# Antibody substitutions against a DUF5615 protein

Our target was a DUF5615 domain-containing protein from Terriglobia.

Target sequence: MKFLLDENLSELHAKTLRSMGHDVVSVVELGLSGADDLDVRDAAIEQARILVTLDADFANILRYPPANTPGVVRLRLHPAVEEAIDTMLRYAIPRLAGINLSGKLAVVDERKIRIRG

Starting Fv, with heavy chain (HC) and light chain (LC) each numbered sequentially: VH: EVQLQESGPSLVKPSQTLSLTCSVTGDSITNRFWSWIRKFPGNKLEYMGYILSEEYKNYHPSLKSRISITRDTSKNQHYLQLSSVTTEDTATYYCANFSSDYWGEGTLVTVSA VL: DIVLTQSPATLSVTPGDSVSLSCRASQSISNSLHWYQQKSHESPRLLIKYADTLESGIPSRFSGSGSGTDFTLSINSVETEDFGMYFCQQVVSFPLTFGGGTKLEIK

Folding the sequences together gives this model.
């Protein structure tokens, strides 16, 4: 899978996804630190990458429709402790393998993965 | 409403294993990360670790060789085991959810000969 | 480990006073700091999330500020139920760590 990591995800998270065999680029690596959510969404479309984010705004499908995107994975964990988010990725990403996320929003929390689209 | 209650022995001898239970009501334990925190004499708090599932958990590095956090979903309980205790493990032990908006009442455990 | 240093260790005040409690981190933690209150014989109670966000049900006389390494909990017009221990906690990375606490006591 090809991922774009939003600014609030760390190099640890990028390394974890790469260790699983995925192609990963971060918002920071693209020089988009501090960019608006629409710019990040547009970068994900241009790069043909599934966006991974902690931002609640991407769960608002009326404002940020997942349609015409390669997909969005929103992680919901509070507090967003770096190692706990890493734990959540190790749980969630293998369970999303084999699912076509194109045009869809996957919302991941402590217990569930929900697909909307 | 979510409620948590710790239970277990209040006195444990050195070198023994400390075993505590957290009983959860008002929610399924499968819906959250669960944590153990302890408060030493002198008001020092230590975050001991958390559990998401049997395969996904994390422990404080200083405790990693002697701590185990487990759960039983059929009883809606999660557990703390701390092996090879010393008097330095005397503390009030709390269970909480990961976001720390629900806490148990705490249970004082004294390690003494 | 990220060390949090709270000051003062003890703060003696009269009800109605306004006070500020300090928490300093050993490295930048952005806004990833929580504040807790713990009264005698009670469990900790979450007051403030992410430096400045008031938890639901907490009185508006409590407020938080700061980012990076220097953080402040403010209580405007202390009430008698506010006496007790106050702890900061960083939520950036494991192990999660707490400050040593500030005791707020009646003068």
């Amino acid at each position: 899978m090809k991922f774009l990591l939003d600014e609030n995800l760390s190099e640890l998270h990028a390394k974890t996804l790469r260790s699983m065999g995925h192609d990963v680029v971060s918002v920071v690596e693209l020089g988009l630190s501090g960019a608006d959510d629409l710019d990040v969404r547009d970068a994900a479309i241009e790069q043909a990458r599934i966006l991974v984010t902690l931002d609640a705004d991407f769960a608002n499908i009326l404002r940020y429709p997942p349609a015409n995107t390669p997909g969005v994975v929103r992680l919901r964990l509070h507090p967003a402790v770096e190692e706990a988010i890493d734990t959540m990725l190790r749980y969630a990403i293998p369970r999303l393998a084999g699912i076509n996320l194109s045009g869809k929003l996957a919302v991941v929390d402590e217990r569930k993965i929900r697909i909307r689209g | 409403e979510v409620q948590l209650q710790e239970s277990g022995p209040s006195l444990v001898k050195p070198s023994q294993t400390l075993s505590l239970t957290c009983s959860v009501t008002g929610d399924s334990i499968t819906n959250r990360f669960w944590s153990w925190i302890r408060k030493f004499p002198g008001n020092k708090l230590e975050y001991m670790g958390y559990i998401l599932s049997e395969e996904y958990k994390n422990y404080h590095p200083s405790l990693k060789s002697r701590i185990s956090i487990t759960r039983d979903t059929s009883k809606n309980q999660h557990y703390l085991q701390l092996s090879s205790v010393t008097t330095e493990d005397t503390a009030t032990y709390y269970c909480a959810n990961f976001s720390s908006d629900y806490w148990g009442e705490g249970t004082l455990v004294t390690v003494s000969a | 480990d990220i060390v949090l240093t709270q000051s003062p260790a003890t703060l003696s005040v009269t009800p109605g006073d306004s006070v500020s409690l300090s928490c300093r981190a050993s490295q930048s933690i952005s806004n990833s700091l929580h504040w807790y209150q713990q009264k005698s014989h009670e469990s900790p109670r979450l007051l403030i999330k992410y430096a400045d966000t008031l938890e639901s049900g907490i009185p508006s006389r409590f407020s938080g500020s700061g980012s990076g390494t220097d953080f402040t909990l403010s209580i405007n017009s202390v009430e008698t139920e506010d006496f007790g221990m106050y702890f900061c906690q960083q939520v950036v990375s494991f192990p999660l760590t707490f400050g040593g606490g500030t005791k707020l006591e009646i003068k």

All the structures and binding changes we will discuss were computed, and none was measured.

## HC Thr30Ile + LC Phe94Trp

This first step underperformed in silico against the starting design, our initial reference. HC Thr30 had grazed target Arg111, while LC Phe94 had touched target Glu83 and hydrogen-bonded to it through its own backbone. The variant could not be placed reliably, but tryptophan may have been too bulky there.

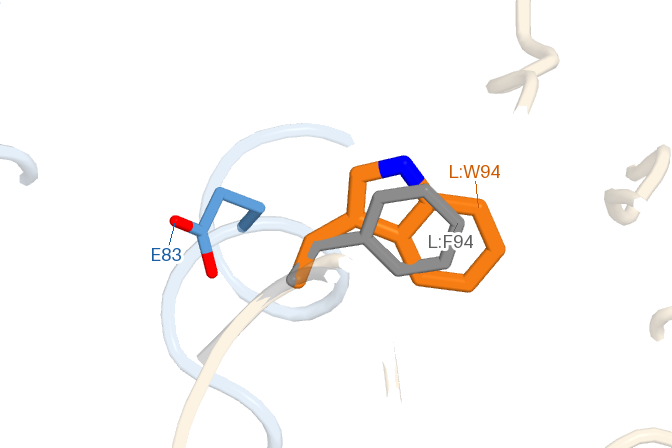
LC Phe94Trp beside target Glu83, with the old side chain gray, the new one orange and target residues blue. In every panel, a dashed line is a polar contact in that particular model; the text goes by what most predictions agree on, which may be fewer bonds.

## LC Tyr50Trp + LC Val92Asn

The calculation strongly disfavored this pair. LC Tyr50 had rested against target Pro79 and hydrogen-bonded to the Ala80 backbone, and LC Val92 had bonded to target Glu82, backbone to backbone. The new arrangement was uncertain, though a larger ring at LC 50 might have crowded the target's loop.

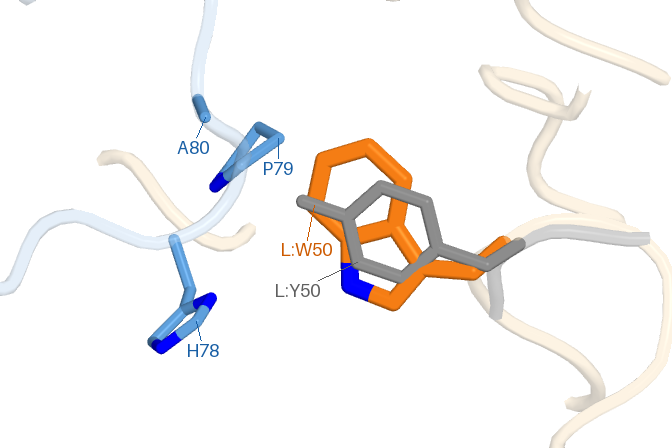
LC Tyr50Trp, overlaid on the earlier pose, with target His78, Pro79 and Ala80.

## HC Tyr56Trp + LC Phe94Leu

Predicted binding was essentially unchanged, so the reference stayed. HC Trp56 kept target Thr87 and Tyr91 and exchanged Arg90 for Met88 and Glu110, while LC Leu94 preserved the contacts with target Glu83. Nearby, HC Tyr50 switched its hydrogen bond from target Thr87 to the Ala84 backbone. Gains and losses apparently balanced.

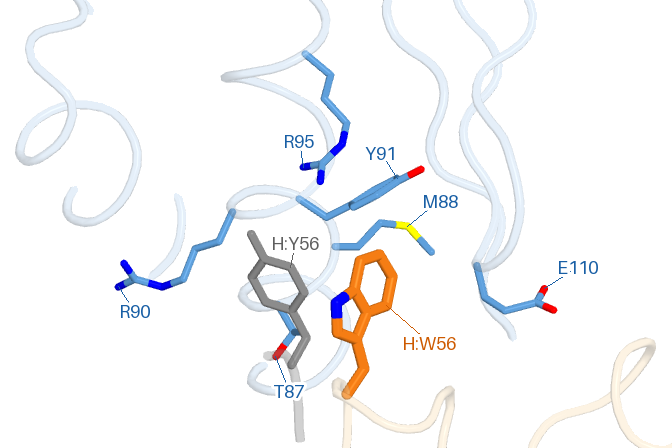
HC Tyr56Trp among target Thr87, Met88, Arg90, Tyr91, Arg95 and Glu110.

## HC Tyr50His + HC Leu52Ala

These substitutions were predicted to impair binding severely. HC Tyr50 had covered target Ala84 and hydrogen-bonded to Thr87, and HC Leu52 had met Thr87 and Tyr91. No dependable structure emerged, but shortening both side chains plausibly left that helix poorly covered.

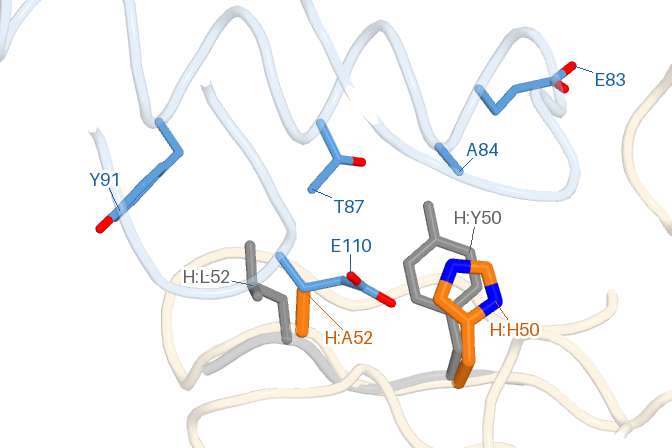
HC Tyr50His + HC Leu52Ala, overlaid on the earlier pose, near target Ala84, Thr87 and Tyr91.

## LC Val91Thr + LC Leu96Val

This step was expected to reduce affinity. LC Val91 and Leu96 had made hydrophobic contact with target Pro79 and Val81, respectively. With the variant's placement in doubt, we could only infer that added polarity or shorter reach suited this nonpolar patch less well.

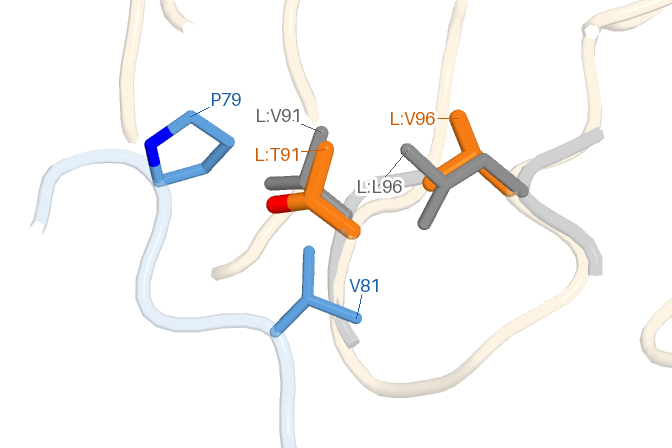
LC Val91Thr + LC Leu96Val facing target Pro79 and Val81.

## HC Phe98Val + LC Val92Trp

Here the variant underperformed badly in silico. HC Phe98 had nestled among target Leu77, His78, Pro79, Val81 and Ala84, a surface that valine probably could not span. Tryptophan may also have disturbed the backbone bond from LC 92 to target Glu82, but no trustworthy model showed either effect.

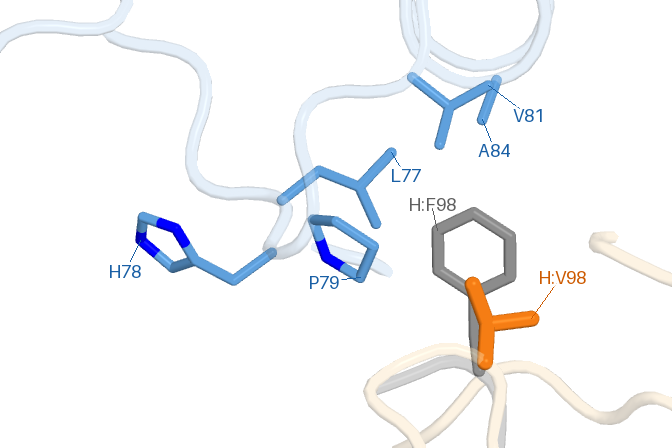
HC Phe98Val, overlaid on the earlier pose, with target Leu77, His78, Pro79, Val81 and Ala84.

## HC Phe33Arg + HC Phe98Leu

A large loss of affinity was predicted, and the binding geometry was unresolved. Both HC phenylalanines had touched target Leu77, with Phe33 also reaching Glu110. Arginine could in principle pair with that glutamate, but removing both rings probably cost too much hydrophobic contact.

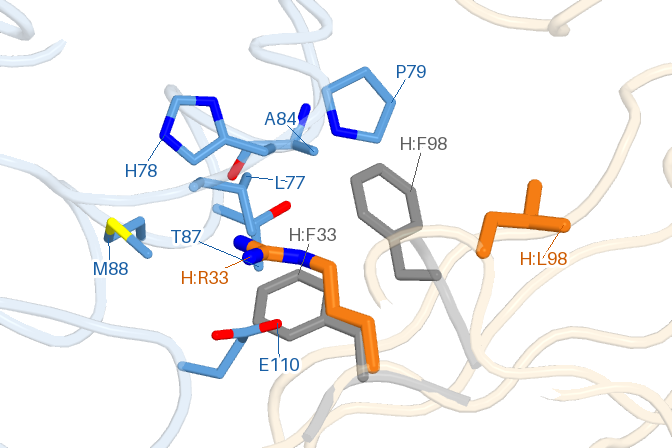
HC Phe33Arg + HC Phe98Leu, overlaid on the earlier pose, near target Leu77, Pro79 and Glu110.

## HC Asn31His + HC Ser99Tyr

This combination was heavily disfavored by the calculation. HC Asn31 had only skimmed target Glu110 and Arg111, as HC Ser99 had target His78 and Pro79. Sparse contact need not mean spare room, although without a reliable structure, crowding remained a guess.

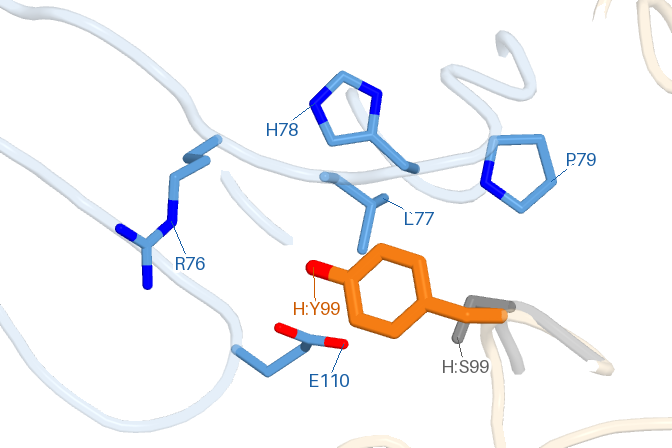
HC Ser99Tyr, overlaid on the earlier pose, near target Leu77, His78 and Pro79.

## HC Phe98Ile + LC Ser93Leu

Predicted binding fell far below the reference, and the complex could not be modelled convincingly. LC Ser93 had been marginal, brushing target Val81, Glu82 and Glu83. Suspicion therefore fell on HC 98, where isoleucine, like valine and leucine, lacked the broad ring that had fitted the target's loop.

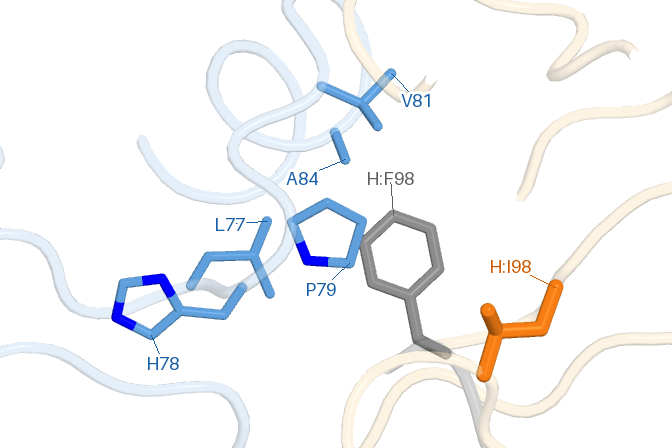
HC Phe98Ile, overlaid on the earlier pose, with target Leu77, His78, Pro79, Val81 and Ala84.

## HC Tyr56Ile + LC Ser93Trp

We saw a steep drop in expected affinity. HC Tyr56 had lain across target Thr87, Arg90 and Tyr91, which isoleucine might cover less well, and LC Trp93 brought a large, mostly nonpolar ring toward the target's Glu82 and Glu83. The uncertain structure could not separate these explanations.

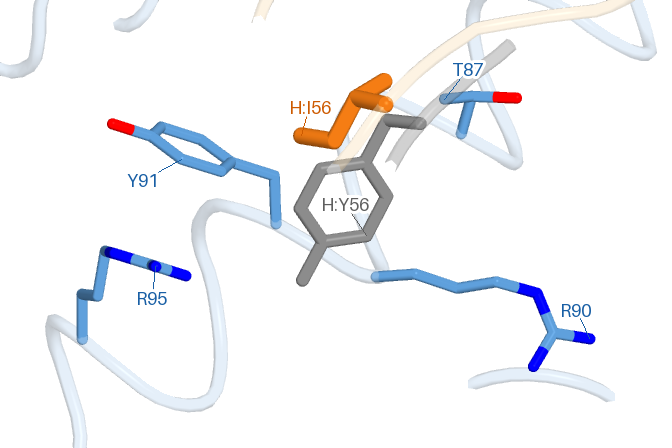
HC Tyr56Ile near target Thr87, Arg90, Tyr91 and Arg95.

## HC Asn31Gly + LC Phe94Met

This pair outperformed the reference in silico and replaced it. Where asparagine had hardly reached target Arg111, HC Gly31 bonded to it, backbone to backbone. That arginine also gained a salt bridge with HC Asp27, a hydrogen bond with the HC Ser28 backbone and contact with HC Arg32. Glycine's flexibility may have let the loop settle closer, though LC Met94, which retained the contacts with target Glu83, could also have contributed.

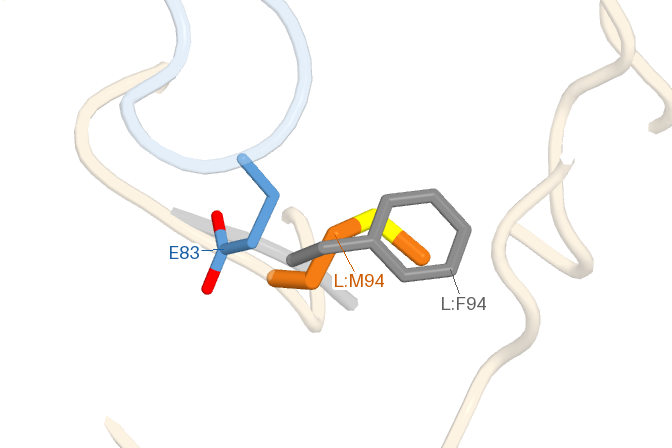
LC Phe94Met beside target Glu83.

## HC Tyr56Gln + LC Val91Trp

Against the new reference, these changes were predicted to impair binding greatly. HC Tyr56 had covered target Thr87, Arg90 and Tyr91 and hydrogen-bonded to the Arg90 backbone, while LC Val91 had touched target Pro79. Losing one ring or squeezing in another might explain the result, but the variant's position was indeterminate.

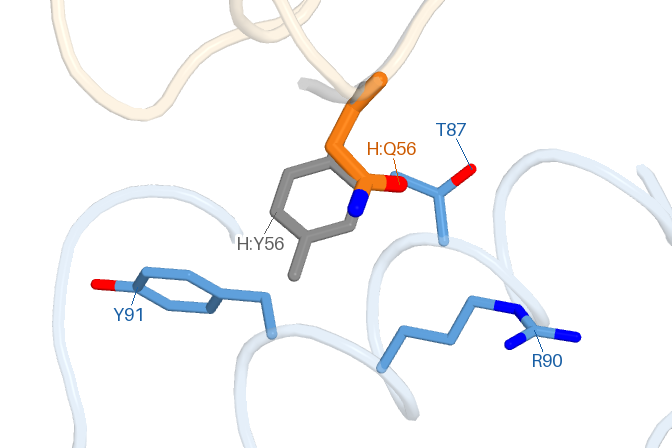
HC Tyr56Gln, overlaid on the earlier pose, with target Thr87, Arg90 and Tyr91.

## HC Ser28Lys + HC Ser99Arg

The calculation disfavored this step by a wide margin and offered no credible arrangement. HC Ser28 had bonded through its backbone to target Arg111, which might repel a lysine. Arginine at HC 99 again put a large side chain where serine had just brushed target His78 and Pro79.

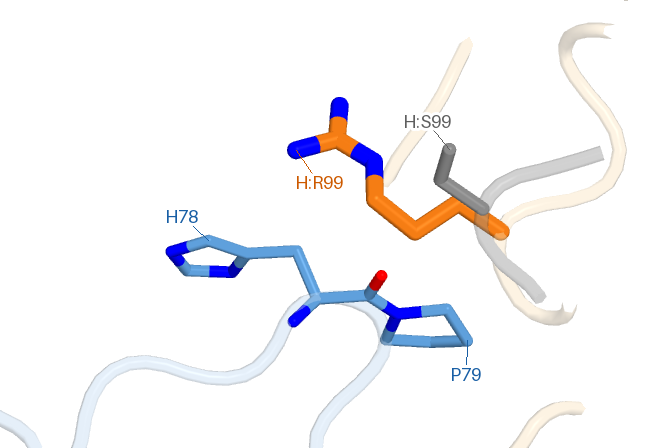
HC Ser99Arg, overlaid on the earlier pose, with target His78 and Pro79.

## LC Val92Leu + LC Ser93Arg

These substitutions were expected to enhance affinity, and we carried both forward. LC Leu92 kept the backbone bond to target Glu82, and LC Arg93 now leaned against that glutamate. A positive charge plausibly suited the acidic surface, although no salt bridge appeared. Meanwhile, HC Gly31, Tyr50 and Tyr56 lost hydrogen bonds to the target backbone, so contacts only partly explained the gain.

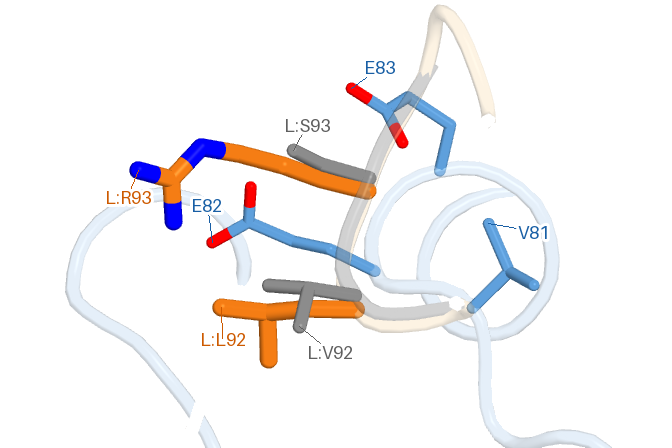
LC Val92Leu + LC Ser93Arg beside target Val81, Glu82 and Glu83.

## HC Leu52Tyr + LC Asp52Ser

The calculation favored this pair, which became the reference. HC Leu52 had by now only grazed target Thr87 and Glu110, whereas tyrosine rested against Thr87 and hydrogen-bonded to the Glu110 backbone. Target Glu110 also gained a salt bridge with HC Arg32 and a bond to the HC Phe33 backbone. Tyrosine's reach and hydroxyl seemed the likelier cause, since LC 52 made no lasting target contact before or after, but neither substitution was tested alone.

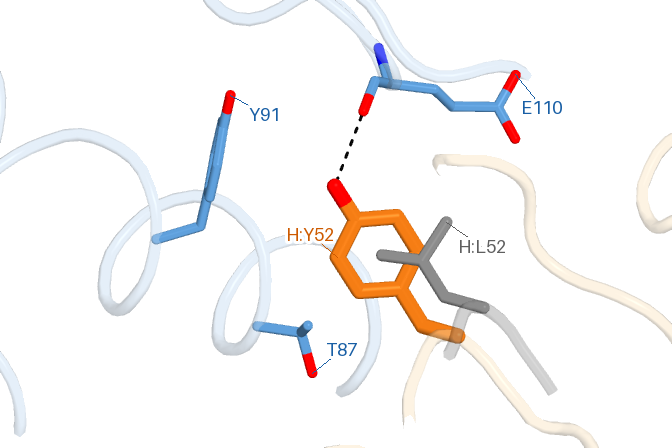
HC Leu52Tyr with target Thr87, Tyr91 and Glu110.

## HC Tyr56Arg + HC Ser99Leu

This variant underperformed markedly in silico. HC Arg56 still touched target Thr87 and Arg90, but placed its positive charge near that of Arg90. HC Leu99 gained firmer contact with target His78 and Pro79, while HC Tyr50 lost its bond to the target's Ala84 backbone. Repulsion, the missing ring or strain from the larger leucine may have outweighed the added contact.

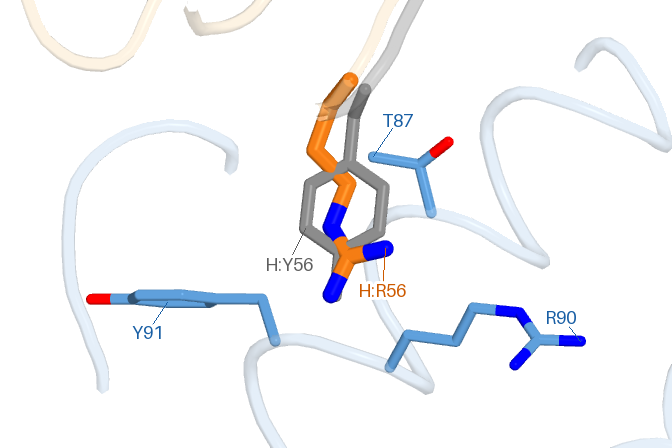
HC Tyr56Arg with target Thr87, Arg90 and Tyr91.

## HC Asn58Tyr + LC Tyr50Glu

Expected affinity stayed about level, and the reference was retained. LC Glu50 merely grazed target His78, giving up tyrosine's bonds to His78 and the Ala80 backbone and its contact with Pro79. HC Tyr58 lost asparagine's faint contact with target Glu83. New interactions may have compensated, including a salt bridge from LC Arg93 to target Glu82 and contact between HC Tyr52 and target Tyr91.

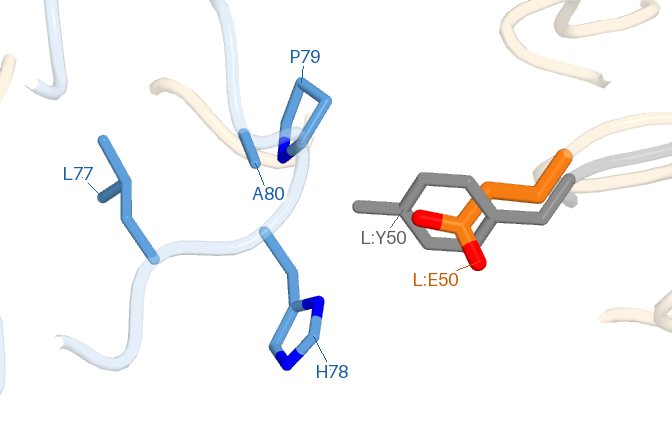
LC Tyr50Glu near target Leu77, His78, Pro79 and Ala80.

## HC Arg32Gly + HC Phe33Trp

This step was predicted to impair binding. HC Trp33 kept phenylalanine's neighbors and added target Met88, but HC Gly32 gave up the salt bridge to target Glu110 and the contact with Arg111. HC Tyr52 also lost its hold on target Thr87 and the Glu110 backbone. Weaker anchoring at Glu110 probably outweighed the extra contacts, including those gained at target Tyr91.

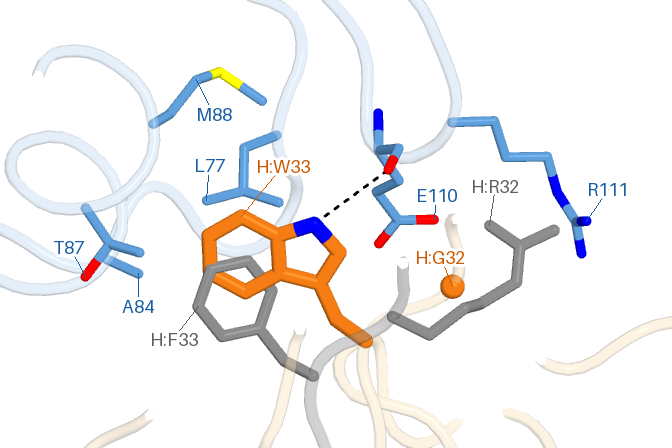
HC Arg32Gly + HC Phe33Trp near target Leu77, Met88, Glu110 and Arg111.

## The resulting design and the target's preferences

The best design carried HC Asn31Gly + HC Leu52Tyr + LC Asp52Ser + LC Val92Leu + LC Ser93Arg + LC Phe94Met. It far outperformed the start in silico, with a confidently modelled interface.

Final sequence: VH: EVQLQESGPSLVKPSQTLSLTCSVTGDSITGRFWSWIRKFPGNKLEYMGYIYSEEYKNYHPSLKSRISITRDTSKNQHYLQLSSVTTEDTATYYCANFSSDYWGEGTLVTVSA VL: DIVLTQSPATLSVTPGDSVSLSCRASQSISNSLHWYQQKSHESPRLLIKYASTLESGIPSRFSGSGSGTDFTLSINSVETEDFGMYFCQQVLRMPLTFGGGTKLEIK

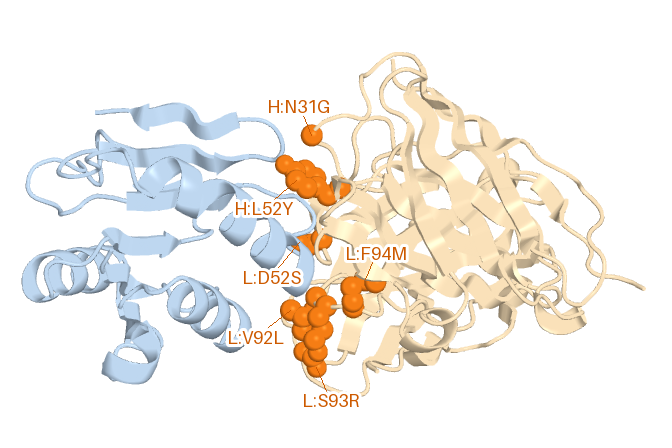
The final complex, with the target pale blue, the binder pale orange and side chains differing from the start as orange spheres.

Because substitutions always came in pairs, the preferences at single positions remained inferences. The predictions favored nonpolar coverage of target Leu77, Pro79, Val81 and Ala84 by HC Phe33, HC Phe98, LC Val91 and LC Leu96. Along the helix from Ala84 to Arg90, they favored tyrosines at HC 50, 52 and 56, with tryptophan tolerated at HC 56.

At target Glu110 and Arg111, they favored complementary charges from HC Arg32 and Asp27, backbone hydrogen bonds from that loop, and glycine at HC 31. Target Glu82 and Glu83 were held by the backbones of LC 92 and 94, where leucine and methionine were favored, with LC Arg93 between them.

The predictions argued against removing the rings at HC 56 or 98, enlarging HC Ser99, putting tryptophan at LC 50 or anywhere from LC 91 to 94, and adding positive charge beside target Arg90 or Arg111.